# Redesigning a minibinder, change by change

The target is a helix-turn-helix domain-containing protein from Bacillota.

Target sequence: MRLSEEDKKCIKILYRNGLNVKETEKLLNNDFSKDAIKKHIYRHLNEFRNEHIINISLNKNKLKKEFKNIIKNNF

Starting binder sequence: SIAKLLKSRLPRSLKRAMKMLAKADPDDEEEFDEIMSEINIMLVLLRILSEEGDKKFVKKAEKVVKAIMKAAAKKFGIDDDDDDD

Folding the sequences together gives this model.
Amino acid sequence: MRLSEEDKKCIKILYRNGLNVKETEKLLNNDFSKDAIKKHIYRHLNEFRNEHIINISLNKNKLKKEFKNIIKNNF
Amino acid sequence: SIAKLLKSRLPRSLKRAMKMLAKADPDDEEEFDEIMSEINIMLVLLRILSEEGDKKFVKKAEKVVKAIMKAAAKKFGIDDDDDDD
Repeated sequence: MRLSEEDKKCIKILYRNGLNVKETEKLLNNDFSKDAIKKHIYRHLNEFRNEHIINISLNKNKLKKEFKNIIKNNF
Repeated sequence: SIAKLLKSRLPRSLKRAMKMLAKADPDDEEEFDEIMSEINIMLVLLRILSEEGDKKFVKKAEKVVKAIMKAAAKKFGIDDDDDDD
């Protein structure tokens, strides 16, 4: 299936927030392949690459922090 | 809208994480990594949705995500010093 305009907007938001192609595919649950998502990112979202990379690191740190908070509250 | 689409997808990610967690072998690193990836997705979605302004939905969903994270911590033996590796 082809990417709708709504799908393209969704890919943009997810990419800017640090989600990769596999994670984005899980959320979109469409018939298009990982290749369709990957091509869209490569062709149209290059200007957000630095934001994407930064948010990957921030997401990792947030995950660690949230587990630390949950474990602390569990004691 | 984008917010509406992402709101509709969060329950799917919640269900997938709970299903994987129920079936997971505590010693299986691949299952651990997949569950962490699902939790990452859910936390990112909650961040996006919080910025879009549906605070009641986000607050309710946060409770479920934190419950999933608590269950994962108990099953896999996560403590506050384990994450640096």

Every structure and binding outcome here is a computer prediction, not a measurement.

## Asp80Trp

Asp80, in the binder's tail, rests against target Lys68. Would Asp80Trp make the binder better?

Result: Probably not; predicted binding looks unchanged, so the starting design remains the current lead. Tryptophan lies against target Lys64 and Phe67 instead, perhaps an even trade.

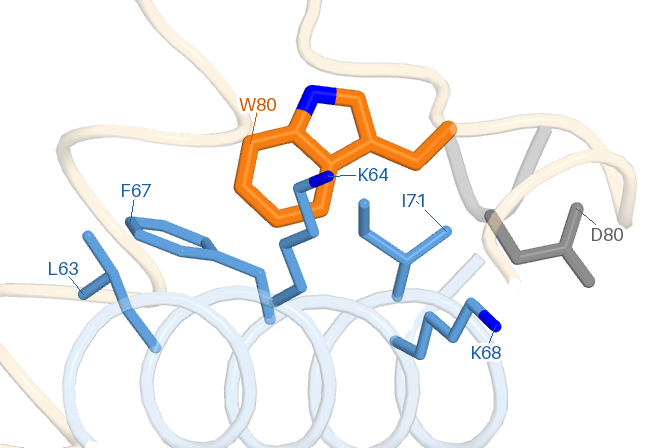
Asp80Trp, with the old side chain gray, the new one orange, and target residues including Lys64, Phe67 and Lys68 blue. Only one of the repeated predictions is pictured each time, with dashes for its possible hydrogen bonds; only those that persist from model to model count as bonds in the text.

## Glu34Tyr + Ile48Val + Lys74Met

Binder Glu34 forms salt bridges with target Lys22 and Lys26, binder Ile48 touches target Ile13 and Asn17, and binder Lys74 has no lasting partner. Can Glu34Tyr + Ile48Val + Lys74Met be regarded as beneficial?

Result: No, the set is predicted to be inconsequential. Tyrosine gives up the salt bridges but leans on target Lys26, valine keeps isoleucine's partners, and methionine finds none. Those bridges may contribute little.

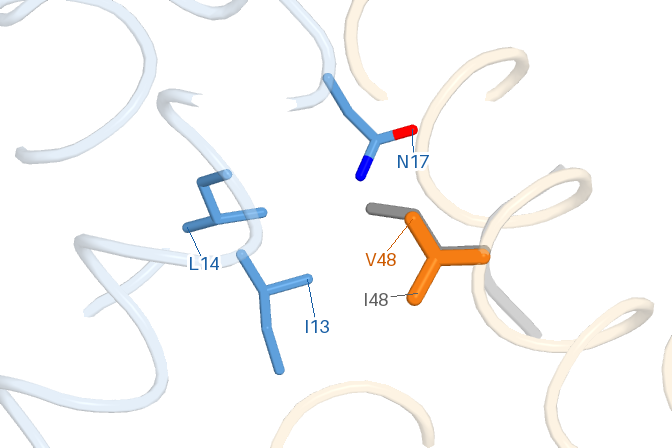
Ile48Val beside target Ile13, Leu14 and Asn17.

## Arg9Leu + Arg16Gln + Ile48Met

Binder Arg9 lies against target Leu27 and hydrogen-bonds to its backbone. Binder Arg16 grazes target Lys26, and binder Ile48 meets target Ile13 and Asn17. Should Arg9Leu + Arg16Gln + Ile48Met go forward?

Result: It is optional, as modelled binding seems unaffected, and it is left out. Leucine still touches target Leu27, suggesting the hydrogen bond is dispensable. Glutamine has no stable partner, methionine retains only target Asn17, and binder Ile2 leaves target Cys10.

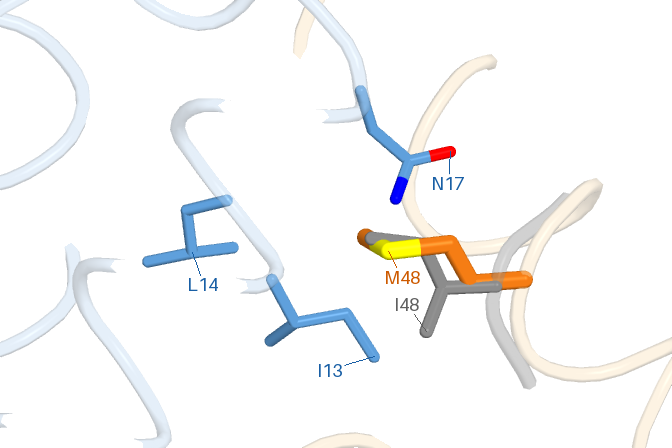
Ile48Met near target Ile13, Leu14 and Asn17.

## Leu5Phe + Glu38Asp + Leu43Met

Binder Leu5 and Leu43 touch target Cys10 and Leu63 respectively, while binder Glu38 pairs with target Lys26. How does Leu5Phe + Glu38Asp + Leu43Met affect affinity?

Result: No discernible effect is predicted. Phenylalanine adds target Leu28, aspartate preserves the salt bridge, and methionine shifts to target Lys62. Each change conserves charge or nonpolar character, which may explain the tie.

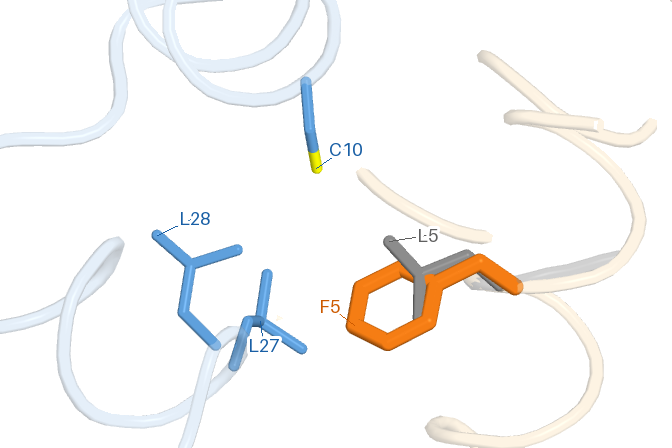
Leu5Phe with target Cys10, Leu27 and Leu28.

## Arg16Glu + Arg47Gln + Met69Val

Binder Arg47, on the second helix, hydrogen-bonds to target Asn59 and to the side chain and backbone of target Asn17. Binder Met69 sits against target Glu66, Phe67 and Ile70, and binder Arg16 skims target Lys26. Which way does Arg16Glu + Arg47Gln + Met69Val shift affinity?

Result: Downward; predicted affinity drops, and the starting design stays. Glutamine bonds only to the side chain of target Asn17, valine keeps methionine's partners, and glutamate makes no lasting contact. Losing the long reach of Arg47 is a plausible cause, though it is not tested alone.

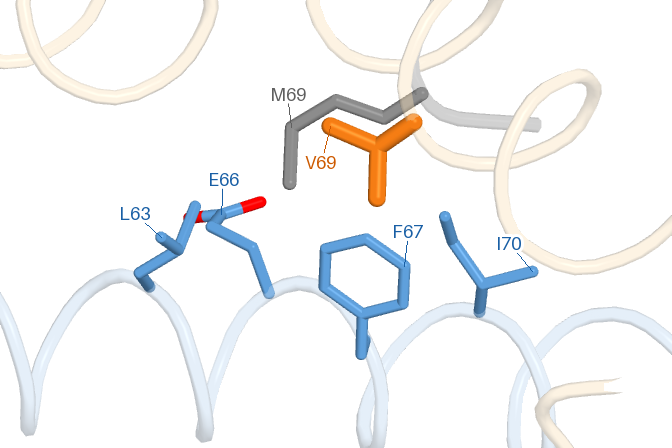
Met69Val facing target Glu66, Phe67 and Ile70.

## Asp83Phe

Asp83, in the binder's tail, only brushes target Lys64. Is the Asp83Phe candidate predicted to bind more strongly?

Result: Yes, it appears stronger in the model and becomes the current lead. The ring settles against target Lys64, Phe67 and Lys68, and the residue's backbone hydrogen-bonds to that Lys64. Binder Asp84 also gains a salt bridge with target Lys68. Lysines have long hydrocarbon stems, which together with Phe67 probably offer a good surface for a nonpolar side chain.

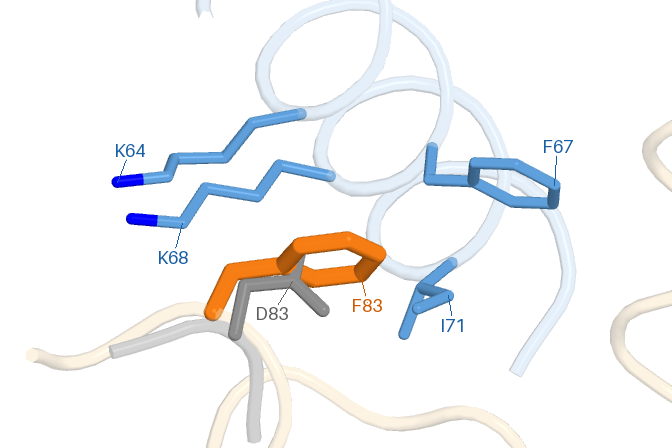
Asp83Phe among target Lys64, Phe67, Lys68 and Ile71.

## Ser37Arg

Ser37, on the binder's second helix, just reaches target Glu23 and Lys26. Would Ser37Arg improve the binder?

Result: Probably not; computed binding looks the same. Arginine touches target Lys22 and Glu23, but its positive charge sits near target Lys22 and Lys26, so repulsion may cancel the added contact.

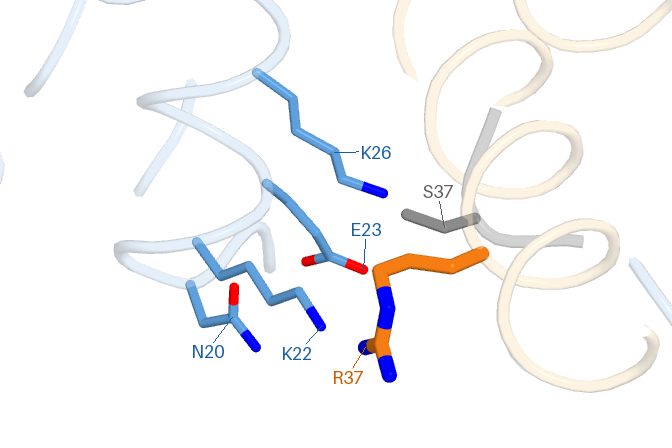
Ser37Arg near target Lys22, Glu23 and Lys26.

## Ser37Lys + Leu45Asp + Ala73Phe

Binder Ser37 grazes target Glu23 and Lys26, binder Leu45 rests on target Leu27, and binder Ala73 meets target Phe67 and Phe75. Can Ser37Lys + Leu45Asp + Ala73Phe be counted as helpful?

Result: No, it is predicted to be severely detrimental and is discarded. The model cannot place this binder reliably, so no new contacts can be read. Aspartate may bury a charge against a nonpolar surface, or phenylalanine may crowd alanine's space, but no single change can be blamed.

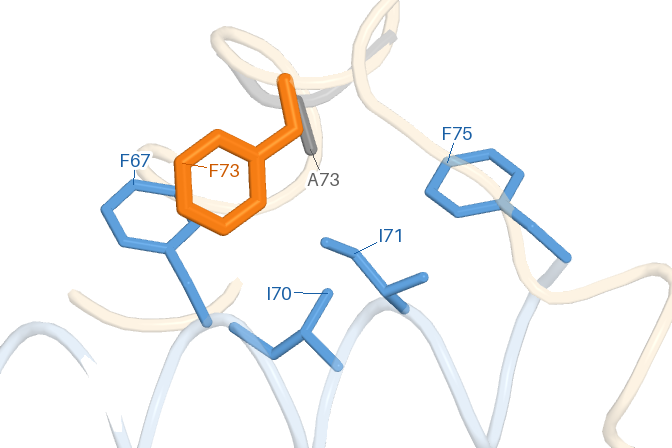
Ala73Phe, overlaid on the earlier design's pose, with target Phe67, Ile70, Ile71 and Phe75.

## Leu6Gln + Lys70Met + Phe83Leu

Binder Leu6 skims target Leu14. Binder Lys70 touches target Ile70 and hydrogen-bonds to target Asn74, while binder Phe83 covers target Lys64, Phe67 and Lys68. Should Leu6Gln + Lys70Met + Phe83Leu enter affinity maturation?

Result: Optional; predicted binding seems unaffected, and the current lead stands. Glutamine makes only glancing contacts, and methionine keeps lysine's neighbours without the hydrogen bond. Leucine still meets target Phe67 and Lys68, suggesting that position 83 need not be aromatic.

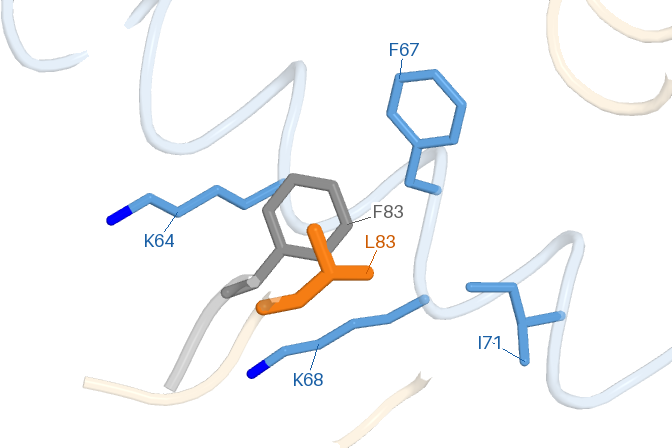
Phe83Leu beside target Lys64, Phe67 and Lys68.

## Glu34Ile

Binder Glu34 pairs with the charges of target Lys22 and Lys26. What does Glu34Ile do to affinity?

Result: Nothing discernible in the prediction. Isoleucine loses the salt bridges and hardly reaches target Lys26. Exposed charge pairs compete with water, which may be why both isoleucine and tyrosine are tolerated here.

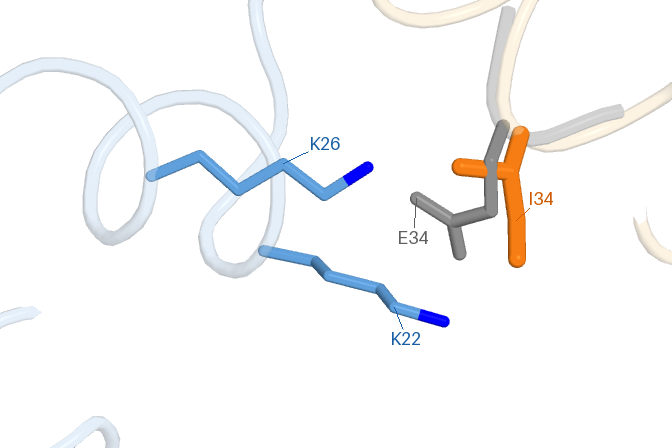
Glu34Ile with target Lys22 and Lys26.

## Ile2Val + Arg9Met + Lys70Ile

Binder Ile2 touches target Lys9, Cys10 and Ile13. Binder Arg9 hydrogen-bonds to the backbone of target Leu27, and binder Lys70 to target Asn74. In which direction does Ile2Val + Arg9Met + Lys70Ile move affinity?

Result: Upward; predicted affinity rises, and this becomes the current lead. Valine meets target Glu6 and Lys9, methionine spreads over target Cys10, Leu14 and Leu27, and isoleucine lies against target Ile70 and Asn74. Binder Leu6 now reaches target Cys10 and Ile13, and binder Arg12 takes over the bond to target Leu27. A closer nonpolar fit along the first helix may be responsible. However, the changes arrive together, and earlier candidates containing Arg9Leu or Lys70Met only tie.

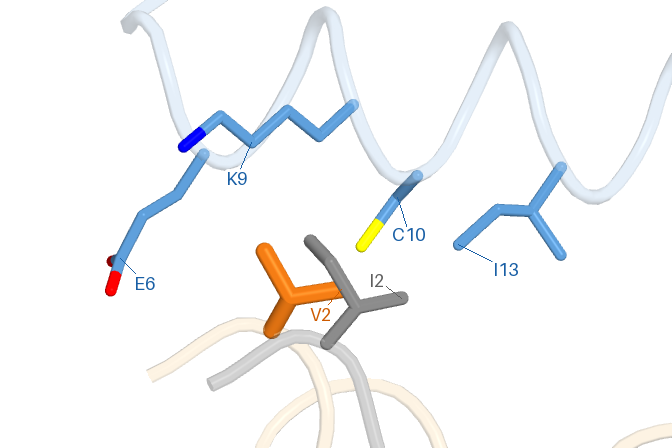
Ile2Val near target Glu6, Lys9, Cys10 and Ile13.

## Met69Gln

Met69, on the binder's third helix, contacts target Glu66, Phe67 and Ile70. Is Met69Gln predicted to bind more tightly?

Result: No, it appears comparable in the model. Glutamine loses target Glu66 but keeps the other partners, perhaps because its length resembles methionine's.

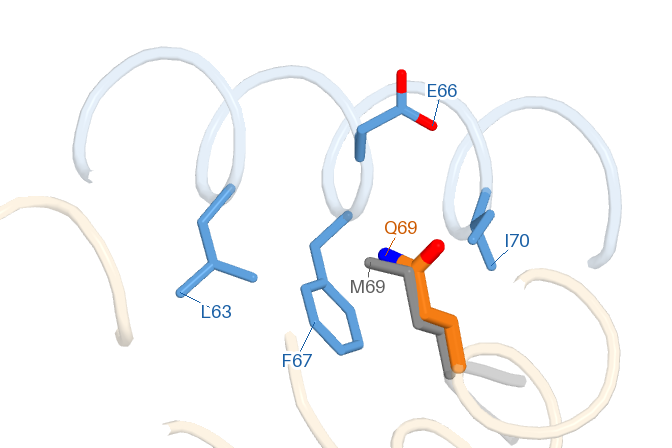
Met69Gln facing target Glu66, Phe67 and Ile70.

## Leu6Asn + Asn40Ser + Ile41His

Binder Leu6 sits against target Cys10 and Ile13, and binder Ile41 against target Glu23 and Leu27. Binder Asn40 lightly brushes target Leu19, Glu23, Asn59 and Leu63. Would Leu6Asn + Asn40Ser + Ile41His make a better binder?

Result: Probably not; predicted binding looks worse, and the candidate is dropped. The new asparagine and serine scarcely reach the target. Histidine touches target Leu19 and hydrogen-bonds to target Glu23, but leaves target Leu27. Lost nonpolar contact at positions 6 and 41 may outweigh the new bond.

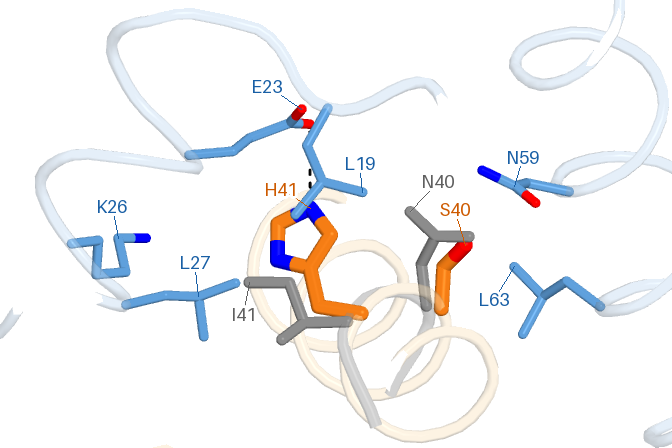
Asn40Ser + Ile41His among target Leu19, Glu23, Leu27, Asn59 and Leu63.

## Arg16Met + Glu38Arg + Lys74Glu

Binder Arg16 grazes target Lys26 and Leu27, binder Glu38 forms a salt bridge with target Lys26, and binder Lys74 now touches target Phe75. Can Arg16Met + Glu38Arg + Lys74Glu be considered beneficial?

Result: No, its computed effect is inconsequential. Methionine has no lasting partner, and glutamate still touches target Phe75. Arginine lies against target Lys26 despite their like charges, so contact may offset repulsion.

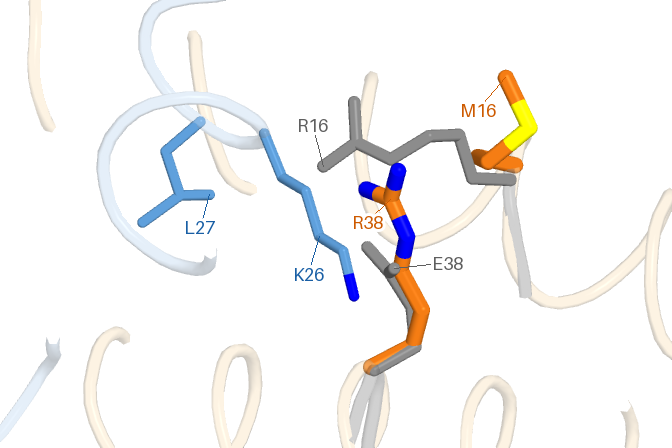
Arg16Met + Glu38Arg beside target Lys26 and Leu27.

## Glu38Lys

In the current lead, binder Glu38 still pairs with target Lys26. Should Glu38Lys be carried forward?

Result: There is no need; modelled binding seems unaffected, and glutamate stays. Lysine puts a like charge beside target Lys26, while binder Arg16 gains hydrogen bonds to that residue's backbone and to target Asn29. These may compensate, or the bridge may be worth little.

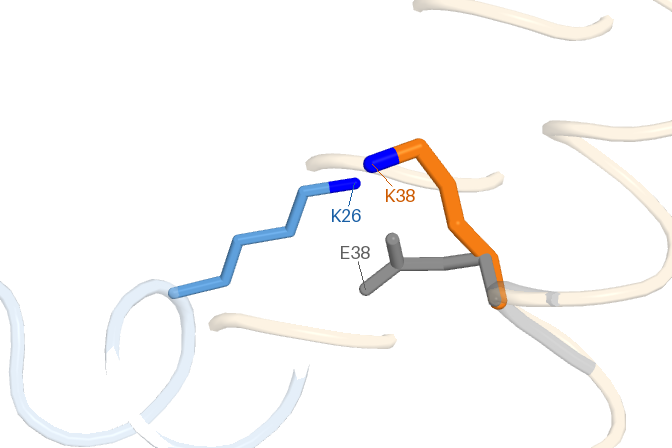
Glu38Lys next to target Lys26.

## Asn40Arg + Ile78Leu + Asp80Glu

Binder Asn40 only skims target Leu19, Glu23, Asn59 and Leu63. In the binder's tail, Ile78 rests on target Phe67, and Asp80 grazes target Lys68 and Ile71. What effect does Asn40Arg + Ile78Leu + Asp80Glu have?

Result: Predicted affinity increases, making this the current lead. Arginine forms a salt bridge with target Glu23 and stretches along target Asn59 and Leu63. Leucine makes only faint contact, while glutamate meets target Ile71. Arginine's charged tip and long stem seem suited to this mixed surface, although its share of the gain is not isolated.

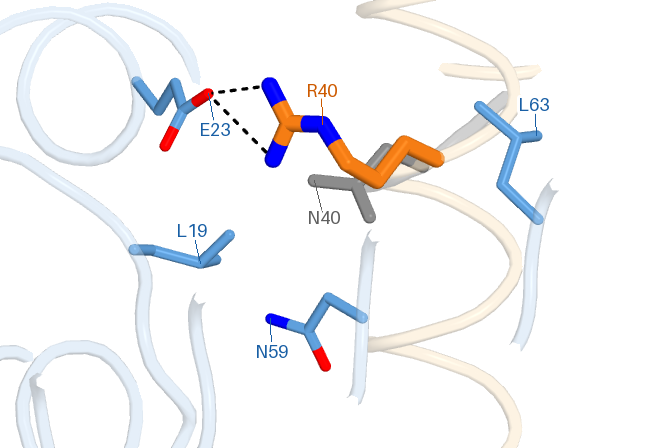
Asn40Arg with target Leu19, Glu23, Asn59 and Leu63.

## Leu14Met + Ala73Val + Asp85Asn

Binder Leu14 has no regular target partner, binder Ala73 touches target Ile71 and Phe75, and binder Asp85 brushes target Lys64. Is Leu14Met + Ala73Val + Asp85Asn expected to bind more strongly?

Result: No, predicted binding is comparable. Methionine remains uninvolved, valine adds target Phe67, and the asparagine's backbone hydrogen-bonds to target Lys64. The contacts do not explain why these additions bring nothing.

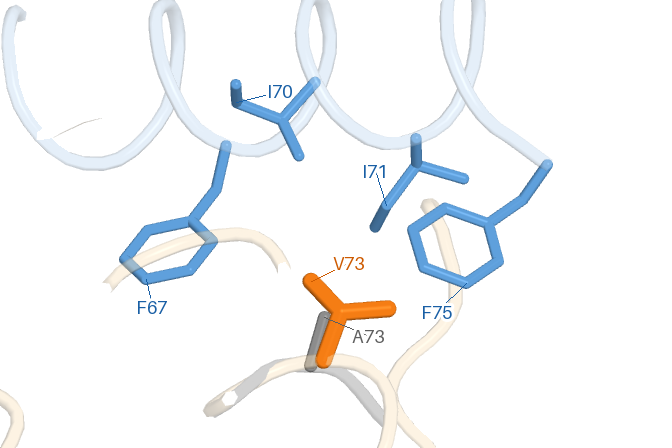
Ala73Val among target Phe67, Ile70, Ile71 and Phe75.

## Leu5Arg

Leu5, on the binder's first helix, leans on target Cys10. Which way does Leu5Arg push affinity?

Result: Neither way; predicted affinity is about the same, and leucine stays. Arginine keeps target Cys10 and adds salt bridges with target Glu6 and Asp7, but binder Met9 loses its own contact with that cysteine. The gain and loss may cancel.

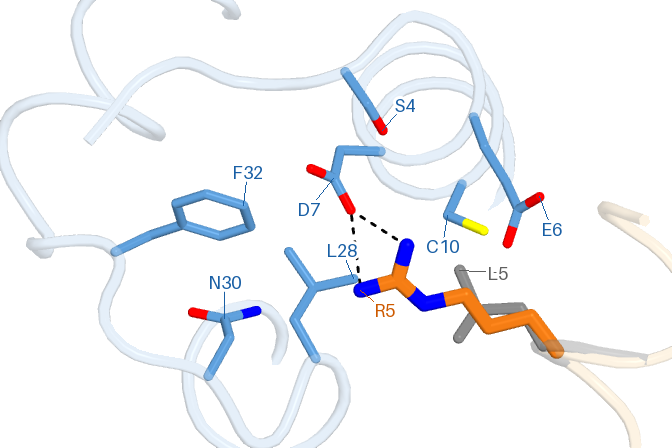
Leu5Arg near target Glu6, Asp7 and Cys10.

## The resulting design

The best design carries Ile2Val + Arg9Met + Asn40Arg + Lys70Ile + Ile78Leu + Asp80Glu + Asp83Phe. It is predicted to bind far better than the starting design, with a confidently modelled interface.

Final binder sequence: SVAKLLKSMLPRSLKRAMKMLAKADPDDEEEFDEIMSEIRIMLVLLRILSEEGDKKFVKKAEKVVKAIMIAAAKKFGLDEDDFDD

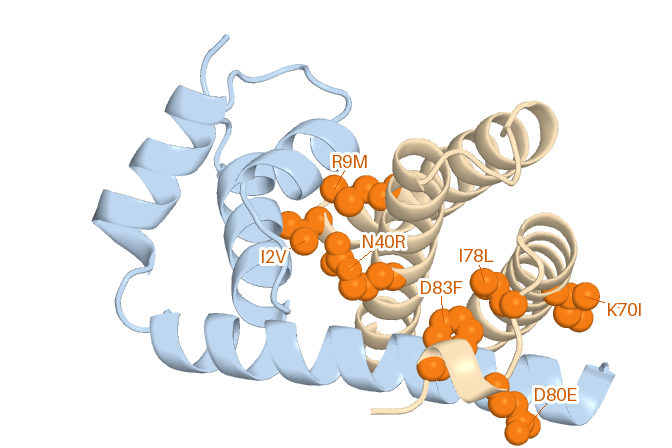
The whole final complex, with the target pale blue, the binder pale orange, and side chains that differ from the start as orange spheres.

## What this target wants from a binder

The predictions favor broad nonpolar contact supported by well-placed polar bonds. On the binder's first helix, they favor nonpolar residues such as Leu6 and Met9 facing the target patch of Cys10, Leu14 and Leu27. On the second, binder Ile41 and Leu45 cover target Leu27, while binder Met36, Ile39 and Leu43 gather around target Leu63. Long arginines appear to suit binder position 40, opposite target Glu23, and position 47, opposite target Asn17 and Asn59. These preferences are inferred from contacts and grouped changes.

The only gain traced to a single change is phenylalanine at binder position 83, against target Phe67 and the nearby lysines, where leucine also seems acceptable. On the third helix, binder Ile70 meets target Ile70 and Asn74, and alanine or valine fits at binder position 73.

The predictions argue against polar replacements at binder positions 6, 41 and 45, a shorter side chain at 47 and a bulky ring at 73, although each appears only alongside other changes. They give little reason to chase salt bridges at binder positions 5, 34 and 38, where adding or removing them leaves modelled binding about the same.